# Substitutions in a nanobody against an Aphanomyces astaci gag domain protein

The starting design is a nanobody (VHH) modelled against a retrotransposon gag domain-containing protein from Aphanomyces astaci, possibly a single domain of it.

Target: MTNKEEVEFTHTRANGGKAKKIMRMFTGSGWEAWLVFGLNLFDYTRWMQYQFNDESAMEALHDDIQLLLHGHHLDKYLSSTTNHPNNRNLPYTQQIQLGMAFLTELHCPIGTREILLERLRRLRKRGNQRVAEYSVEFNRWLRKLSILQASEKEQLSTNDQLQIYKSAMPTNFQIEFRKKYGVRVFESIEDVEAAFTTIENDFSFIRGLENVKPNAAPFKPDKAKTKFKEDRKTTTSPYDKQAKRSAKTCGFCESKNYKADNHSQSRHSVC

Starting nanobody: QVQLQESGGGLVQAGGSLRLSCAASGNIFDGRLMGWYRQAPGKEREFVAAITRNGIIIYADSVKGRFTISRDNAKNTVYLQMNSLKPEDTAVYYCASIATGYWGQGTQVTVSS

The two are predicted to dock like this:
Amino acid sequence: MTNKEEVEFTHTRANGGKAKKIMRMFTGSGWEAWLVFGLNLFDYTRWMQYQFNDESAMEALHDDIQLLLHGHHLDKYLSSTTNHPNNRNLPYTQQIQLGMAFLTELHCPIGTREILLERLRRLRKRGNQRVAEYSVEFNRWLRKLSILQASEKEQLSTNDQLQIYKSAMPTNFQIEFRKKYGVRVFESIEDVEAAFTTIENDFSFIRGLENVKPNAAPFKPDKAKTKFKEDRKTTTSPYDKQAKRSAKTCGFCESKNYKADNHSQSRHSVC
Amino acid sequence: QVQLQESGGGLVQAGGSLRLSCAASGNIFDGRLMGWYRQAPGKEREFVAAITRNGIIIYADSVKGRFTISRDNAKNTVYLQMNSLKPEDTAVYYCASIATGYWGQGTQVTVSS
Repeated sequence: MTNKEEVEFTHTRANGGKAKKIMRMFTGSGWEAWLVFGLNLFDYTRWMQYQFNDESAMEALHDDIQLLLHGHHLDKYLSSTTNHPNNRNLPYTQQIQLGMAFLTELHCPIGTREILLERLRRLRKRGNQRVAEYSVEFNRWLRKLSILQASEKEQLSTNDQLQIYKSAMPTNFQIEFRKKYGVRVFESIEDVEAAFTTIENDFSFIRGLENVKPNAAPFKPDKAKTKFKEDRKTTTSPYDKQAKRSAKTCGFCESKNYKADNHSQSRHSVC
Repeated sequence: QVQLQESGGGLVQAGGSLRLSCAASGNIFDGRLMGWYRQAPGKEREFVAAITRNGIIIYADSVKGRFTISRDNAKNTVYLQMNSLKPEDTAVYYCASIATGYWGQGTQVTVSS
């Protein structure tokens, strides 16, 4: 059953290599599952390199969406697109917009955006969660909100996004942030993440020092036991993630040379 | 029972403006995506604009930048502000609950040159 809820797509990349992607069909109900499906469909569109101004690409996307919808979800999509006597001759981009808007309306009652905002404002970084992992989760919440955005005036401002992000950090991280940066103005989630990652690494280093117990005899540092020093010449993935591309360069966006402000704000789990 | 009633049609000079209204009565559970269509004489009915309850908007390319769709959910009413009107905008304009089969009776818009 569950393995029949997936569709495998194949794409020949510009370098001649073939890639495969498995996508989950939408078989659930409710606004949460629909928004996750919407996020995954957007990621798929970018993975396929479909251009929204390319009619043949949009025809292909229209067909792909039909493979990803099941039962009455497919019927409802088609009733606003292919089976609609007045919409079926529209450009495929517009048909997709109408079909996706109709399904969003069916699954996301009025008030869904307010529920998302309430949950986002209550979202907190967990103790077992690294700052970078929280940022991925935070950015996914922002993308869910953007699916339900009615107008630009309903968009969270960058300042609001930054305040929500900062407030989600543990209190000790927030205290150290204020000590280190004072009233410095940050202009992106990416930069604030880098600052909190530094704070996170400092706390991890100090905790490592507290766990080292003195012994009666000196130990030579060349052998056997590595005592943490601050210098991170030896790379482990969590520490070097603070230095990773500050999210200005995701592999897909960099291959397309994207530099728009929305990339720095979107937290690039999509890109 | 759902009824859709358009108003605001009429005769207007080219370059002029007109605002159409569509009052919906009743509770349209599946009709939450509302839109405007138009039909010129001898032509098929064509899509103009759509809006969700949450305010997501789609326009046909031929009207983008000139027409504005809006919605007042408290009044159960959808509007179409038509600016920079052209003779080719002459048509009967229909309000619709998209994909549910509910249509208004239409209102005539005539744009003279």

Every structure and binding effect described here is computed, not measured. Numbering is sequential along each chain, with no antibody scheme.

The nanobody's CDRs gather around a target helix spanning Gln94 to Leu106. Its framework also takes part: Tyr37 and Arg45 hydrogen-bond to the target's Asn87 and Asn86, while Phe47 rests on target Leu90 and Leu98. Each design is compared with the parent sequence, the best one so far.

## N54S

In CDR2, Asn54 only grazes the target around Glu105 and Ile110. Should N54S be a priority?

Not particularly, as predicted binding is about the same. Ser54 hydrogen-bonds to target Glu105, but the binder's Arg53 loses its backbone bond to that residue, so the changes may cancel. The parent sequence stays.

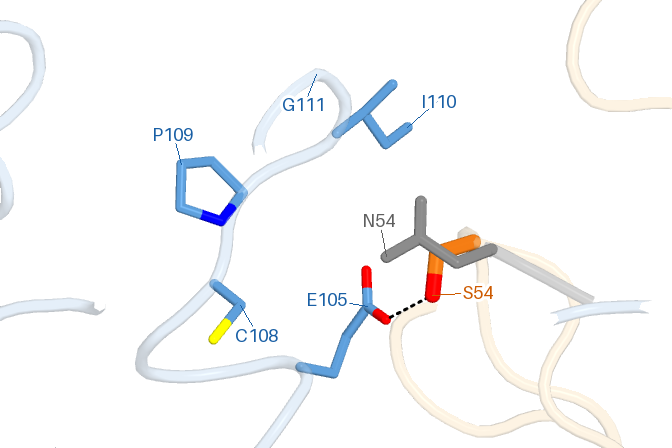
N54S near target Glu105 and Ile110, with the old side chain gray, the new one orange and target residues blue. These views use one predicted model apiece and draw its polar contacts as dashes; the discussion ignores those that don't recur across predictions.

## N54M

Is binding preserved, improved or reduced when methionine replaces the same loosely engaged Asn54?

It is predicted to improve. Met54 reaches target Leu148, and its long, flexible side chain probably buries nonpolar surface that asparagine leaves open. This design becomes the parent sequence.

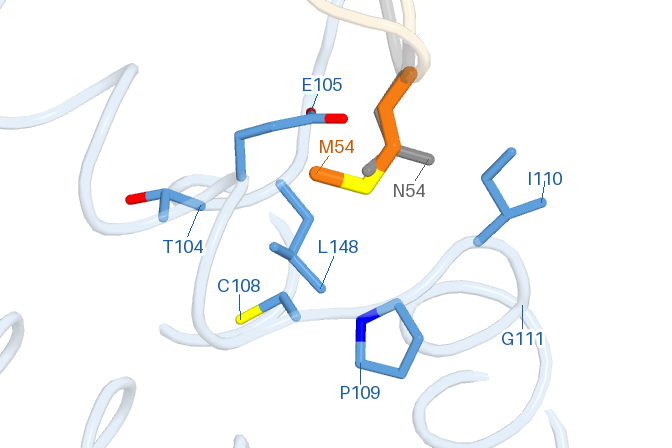
N54M with target Glu105, Cys108 and Leu148.

## R53L/G101Q

Arg53 in CDR2 touches target Ile110 and holds Glu105 through a salt bridge and a backbone hydrogen bond. Gly101 in CDR3 has no steady contact. Is R53L/G101Q worth making?

Probably, since a gain in binding is predicted. Leu53 gives up the salt bridge but keeps the backbone bond and Ile110, while Gln101 meets target His84 and Pro85. The binder's Ile98 gains a backbone bond to His84 and Met54 reaches Cys108, though Ala99 leaves Ser79 and Ser80. A better grip on the His84 loop may explain the gain, but neither substitution is tested alone. Both join the parent sequence.

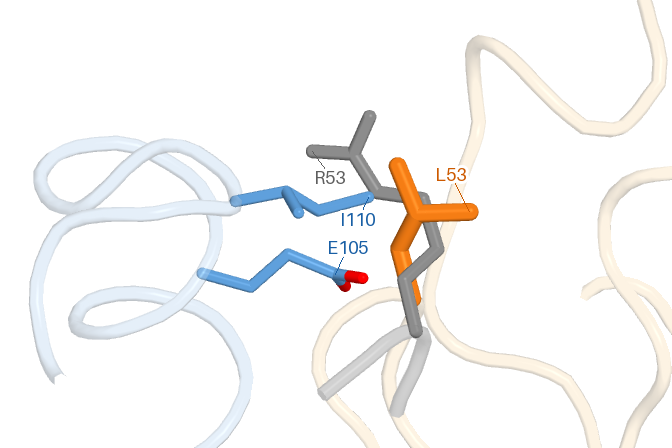
R53L beside target Glu105 and Ile110.

## I98L

Ile98 in CDR3 hydrogen-bonds through its backbone to target His84. Does I98L deserve priority?

No, predicted binding falls. Leu98 only brushes His84 and Asn87, the hydrogen bond disappears, and the binder's Gln101 loses His84 and Pro85. Isoleucine branches closer to the backbone than leucine does, which may hold CDR3 in a shape that fits this loop. The parent sequence keeps Ile98.

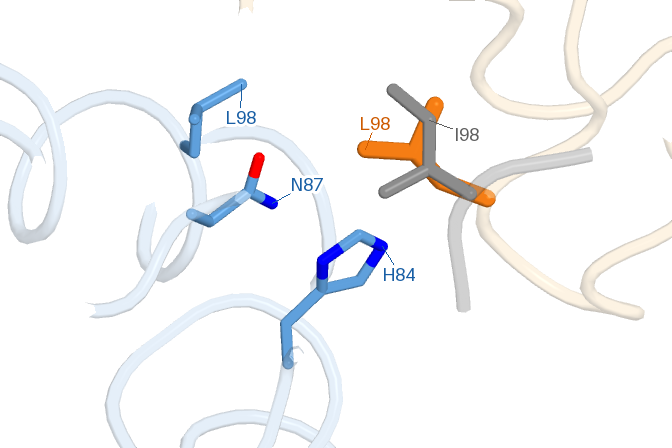
I98L with target His84, Asn87 and Leu98.

## R32L

Arg32 in CDR1 lies against target Glu105 and Leu106. What does R32L do to binding?

Modelled binding is preserved. Leu32 keeps both neighbours and adds Phe102, suggesting that the positive charge is dispensable. Elsewhere, the binder's Met54 gains Glu105 and Trp103 gains His84, while Gln101 loses Pro85. The parent sequence is unchanged.

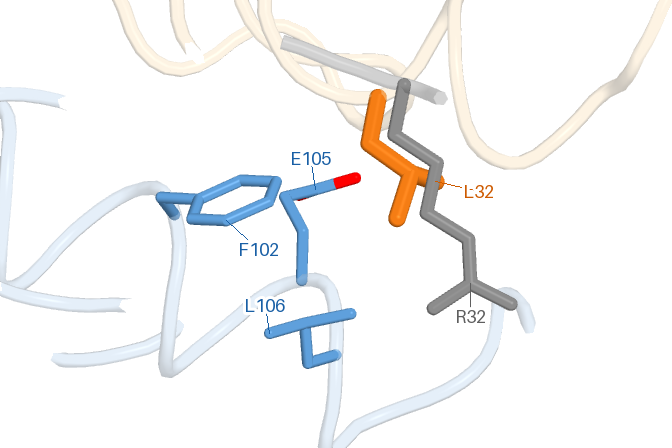
R32L against target Phe102, Glu105 and Leu106.

## I56N/I98D

Ile56 in CDR2 rests on target Leu148, and Ile98 makes the backbone bond to His84. Is it worth making both polar with I56N/I98D?

Probably not; a large drop in binding is predicted. Asn56 hydrogen-bonds to the backbone of target Gln149, but Asp98 finds no steady partner. The binder's Gln101 and Trp103 lose contacts with the His84 loop, despite new hydrogen bonds from Tyr59 to Gln94 and Thr100 to His84. Lost nonpolar contact and an unsettled CDR3 could both contribute. Neither substitution is kept.

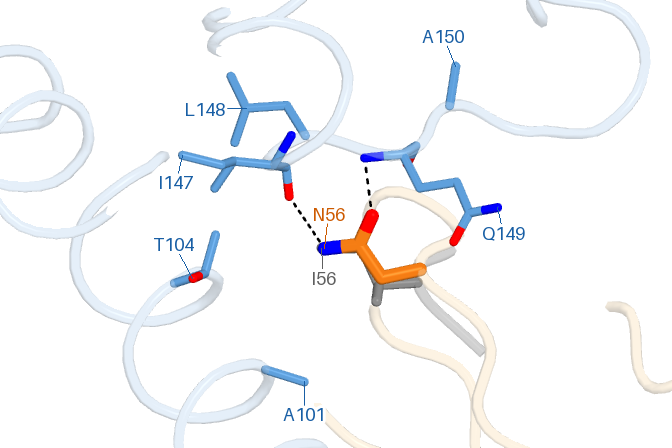
I56N near target Ile147, Leu148 and Gln149.

## T52Y/I56M/I98N/A99D

In CDR2, Thr52 touches target Ala101 and Glu105, and Ile56 touches Leu148. In CDR3, Ile98 bonds to His84 and Ala99 sits against Phe102. Should this combination be prioritized?

No, predicted binding is far weaker. The nanobody cannot be placed reliably, so new contacts are unknown. Tyrosine may crowd the helix, and aspartate is a poor partner for a phenylalanine ring, but no single cause can be identified. The parent sequence stands.

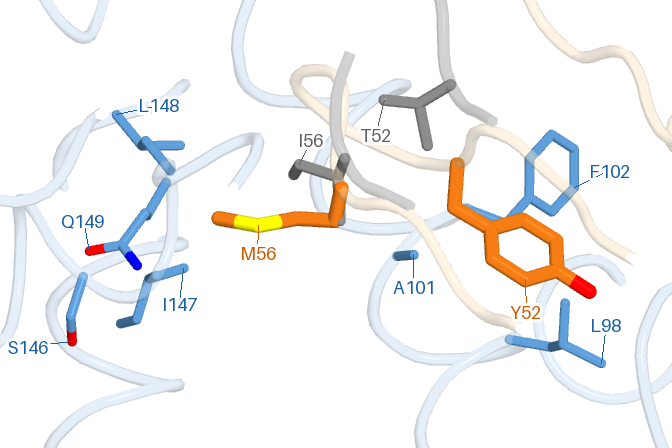
I56M and T52Y laid onto the parent's pose, near target Ala101, Phe102 and Leu148.

## I28E/M54S/I57T/I58V

Ile28 in CDR1 has no steady contact. In CDR2, Met54 touches target Cys108 and Leu148, Ile57 skims Ala150, and Ile58 covers Gln97 and Leu98. Does binding rise, fall or hold with these substitutions?

It is predicted to hold. Glu28 and Thr57 stay peripheral, and Val58 keeps isoleucine's partners. Ser54 bonds to Glu105 through both backbone and side chain, while the binder's Leu53 loses its bond there. These polar contacts may offset methionine's lost packing. Nothing is carried forward.

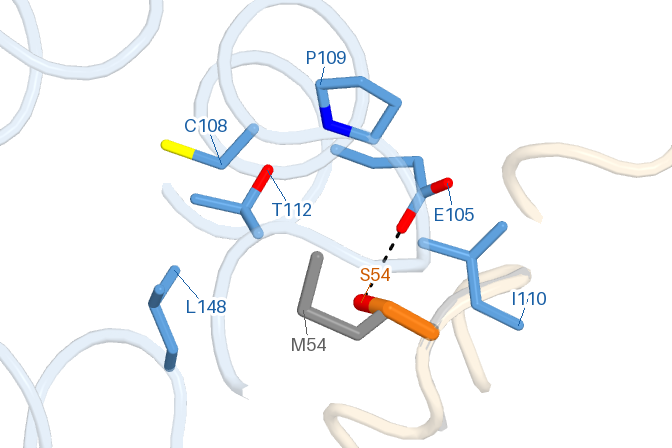
M54S with target Glu105, Cys108 and Leu148.

## M54S/I58V

Met54 again starts against target Cys108 and Leu148, and Ile58 against Gln97 and Leu98. Is this pair worthwhile by itself?

Not for binding, where little change is expected. Ser54 again takes over hydrogen bonding to Glu105 from Leu53, and Val58 keeps its contacts. The match with the previous design suggests that I28E and I57T together matter little. The parent sequence remains.

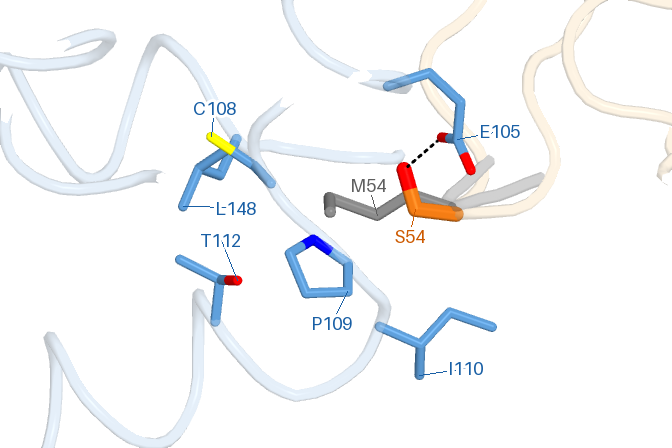
M54S near target Glu105, Ile110 and Leu148.

## R32P/I56L/I58G/A99L

Arg32 touches target Glu105 and Leu106, Ile56 touches Leu148, Ile58 covers Gln97 and Leu98, and Ala99 meets Phe102. Should changing all four be a priority?

No, predicted binding drops sharply, and the modelled placement is too uncertain to read contacts from. Proline could distort CDR1, glycine removes a side chain from the helix face, and leucine may be too large at position 99. These possibilities cannot be separated, and the design is set aside.

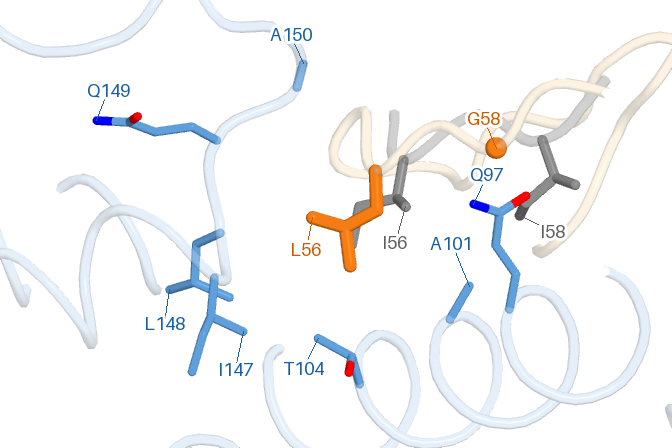
I56L and I58G near target Gln97, Ala101 and Leu148.

## R32L/I98H

Arg32 lies on target Glu105 and Leu106, while Ile98 bonds to His84. How does binding respond to R32L/I98H?

It is predicted to be greatly reduced. His98 meets Phe102 and loses the His84 bond, Leu32 touches only Glu105, and the binder's Gln101 leaves Pro85. Because R32L alone is about neutral, I98H is the likely cause, consistent with CDR3 depending on isoleucine's shape. The parent sequence is retained.

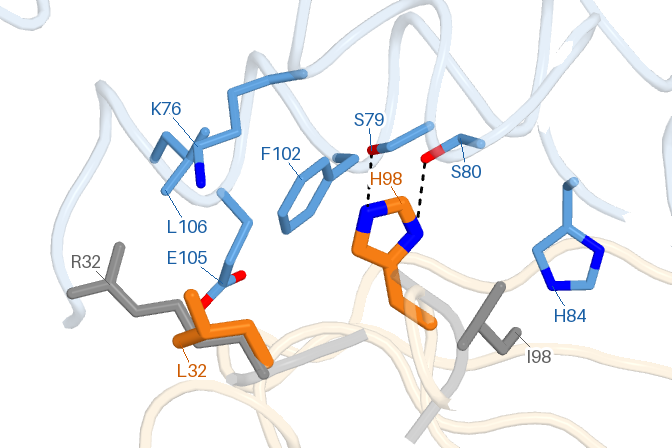
I98H and R32L with target His84, Phe102, Glu105 and Leu106.

## R32N

Is it worth swapping Arg32, which touches target Glu105 and Leu106, for the shorter, neutral asparagine?

Not for binding, which is predicted to stay about level. Asn32 keeps Glu105 but loses Leu106. With both leucine and asparagine tolerated, this position appears permissive. The parent sequence keeps Arg32.

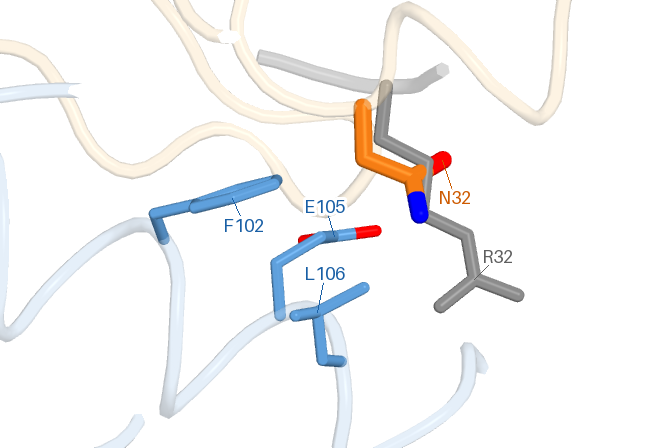
R32N beside target Phe102, Glu105 and Leu106.

## R32H/A50F/Y59L/A99S

Arg32 touches target Glu105 and Leu106, and Ala99 touches Phe102. In CDR2, Ala50 and Tyr59 make only glancing contact with target Leu98 and Gln94, respectively. Does this set merit priority?

No, a large loss of binding is predicted. His32 hydrogen-bonds to Glu105, Phe50 presses against Leu98, Ser99 keeps Phe102, and Leu59 remains marginal. The binder's Ile98 also gains Ser80. These contacts do not explain the loss, although a bulky Phe50 might strain the fit. None of the substitutions is adopted.

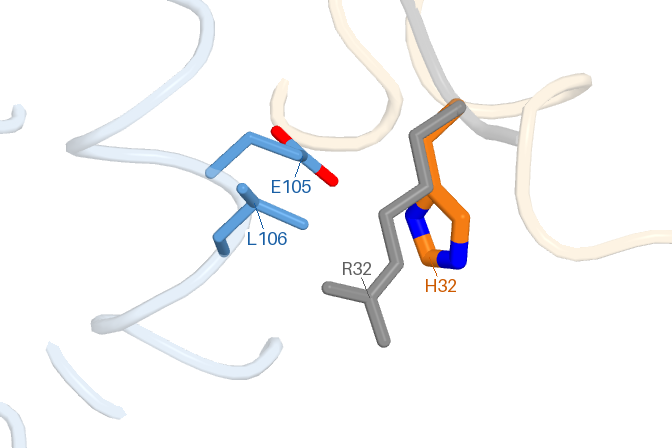
R32H with target Glu105 and Leu106.

## F29D/G31L/R32L/M54S

In CDR1, Phe29 and Gly31 have no steady contact, and Arg32 lies on target Glu105 and Leu106. Met54 touches Cys108 and Leu148. Is binding preserved, improved or reduced by this combination?

The prediction is that it improves. Asp29 grazes Phe102, Leu31 has no steady partner, Leu32 adds Phe102, and Ser54 replaces Leu53 in hydrogen bonding to Glu105. The binder's Ile56 gains Ala150, while Gln101 leaves Pro85 and bonds to the backbone of Ser79 and Asn83. R32L alone and M54S in earlier combinations give no gain, so the substitutions at 29 and 31 may help indirectly, or the set may act together. This design becomes the parent sequence.

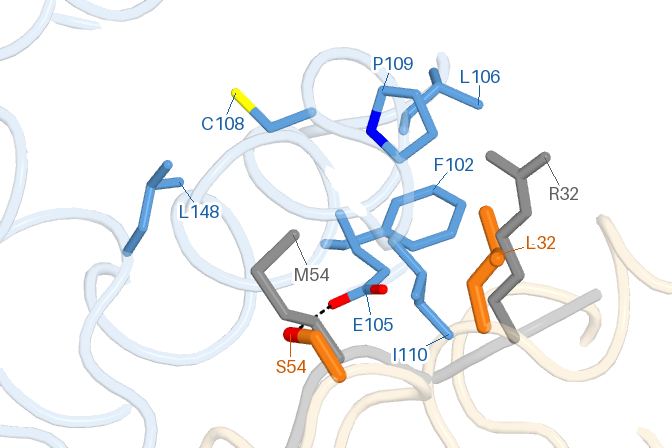
M54S and R32L with target Phe102, Glu105, Leu106 and Leu148.

## What this target wants

The best design carries F29D/G31L/R32L/R53L/N54S/G101Q. It is predicted to bind far better than the start, with a confidently modelled interface.

Final nanobody: QVQLQESGGGLVQAGGSLRLSCAASGNIDDLLLMGWYRQAPGKEREFVAAITLSGIIIYADSVKGRFTISRDNAKNTVYLQMNSLKPEDTAVYYCASIATQYWGQGTQVTVSS

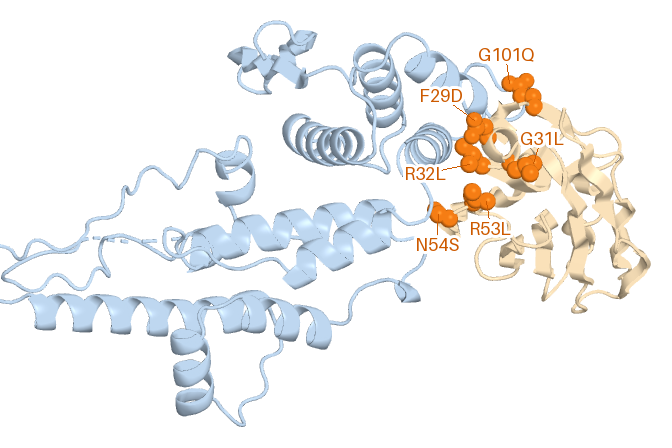
The final complex, with the target pale blue, the binder pale orange and side chains that differ from the start as orange spheres.

Along the target helix, the predictions favor nonpolar cover: binder Leu32, Leu33 and Ala99 on Phe102, and Phe47 and Ile58 on Leu98. Position 32 also accepts arginine or asparagine, and 58 appears to accept valine. Target Glu105 takes hydrogen bonds from Thr52 and Ser54 and seems not to need a salt bridge, leaving Leu53 to cover Ile110. Methionine at 54 offers a nonpolar alternative by reaching Leu148.

Around the target's His84 loop, the predictions favor Ile98 with its backbone bond, Gln101 as a polar partner, and the unchanged framework residues Tyr37, Arg45 and Trp103.

Above all, they argue against replacing Ile98, even with leucine. Bulky residues at 50 or 52, proline at 32, glycine at 58 and substitutions at 56, 59 or 99 also warrant caution, although they appear only in combinations with much weaker predicted binding and their individual effects are unknown.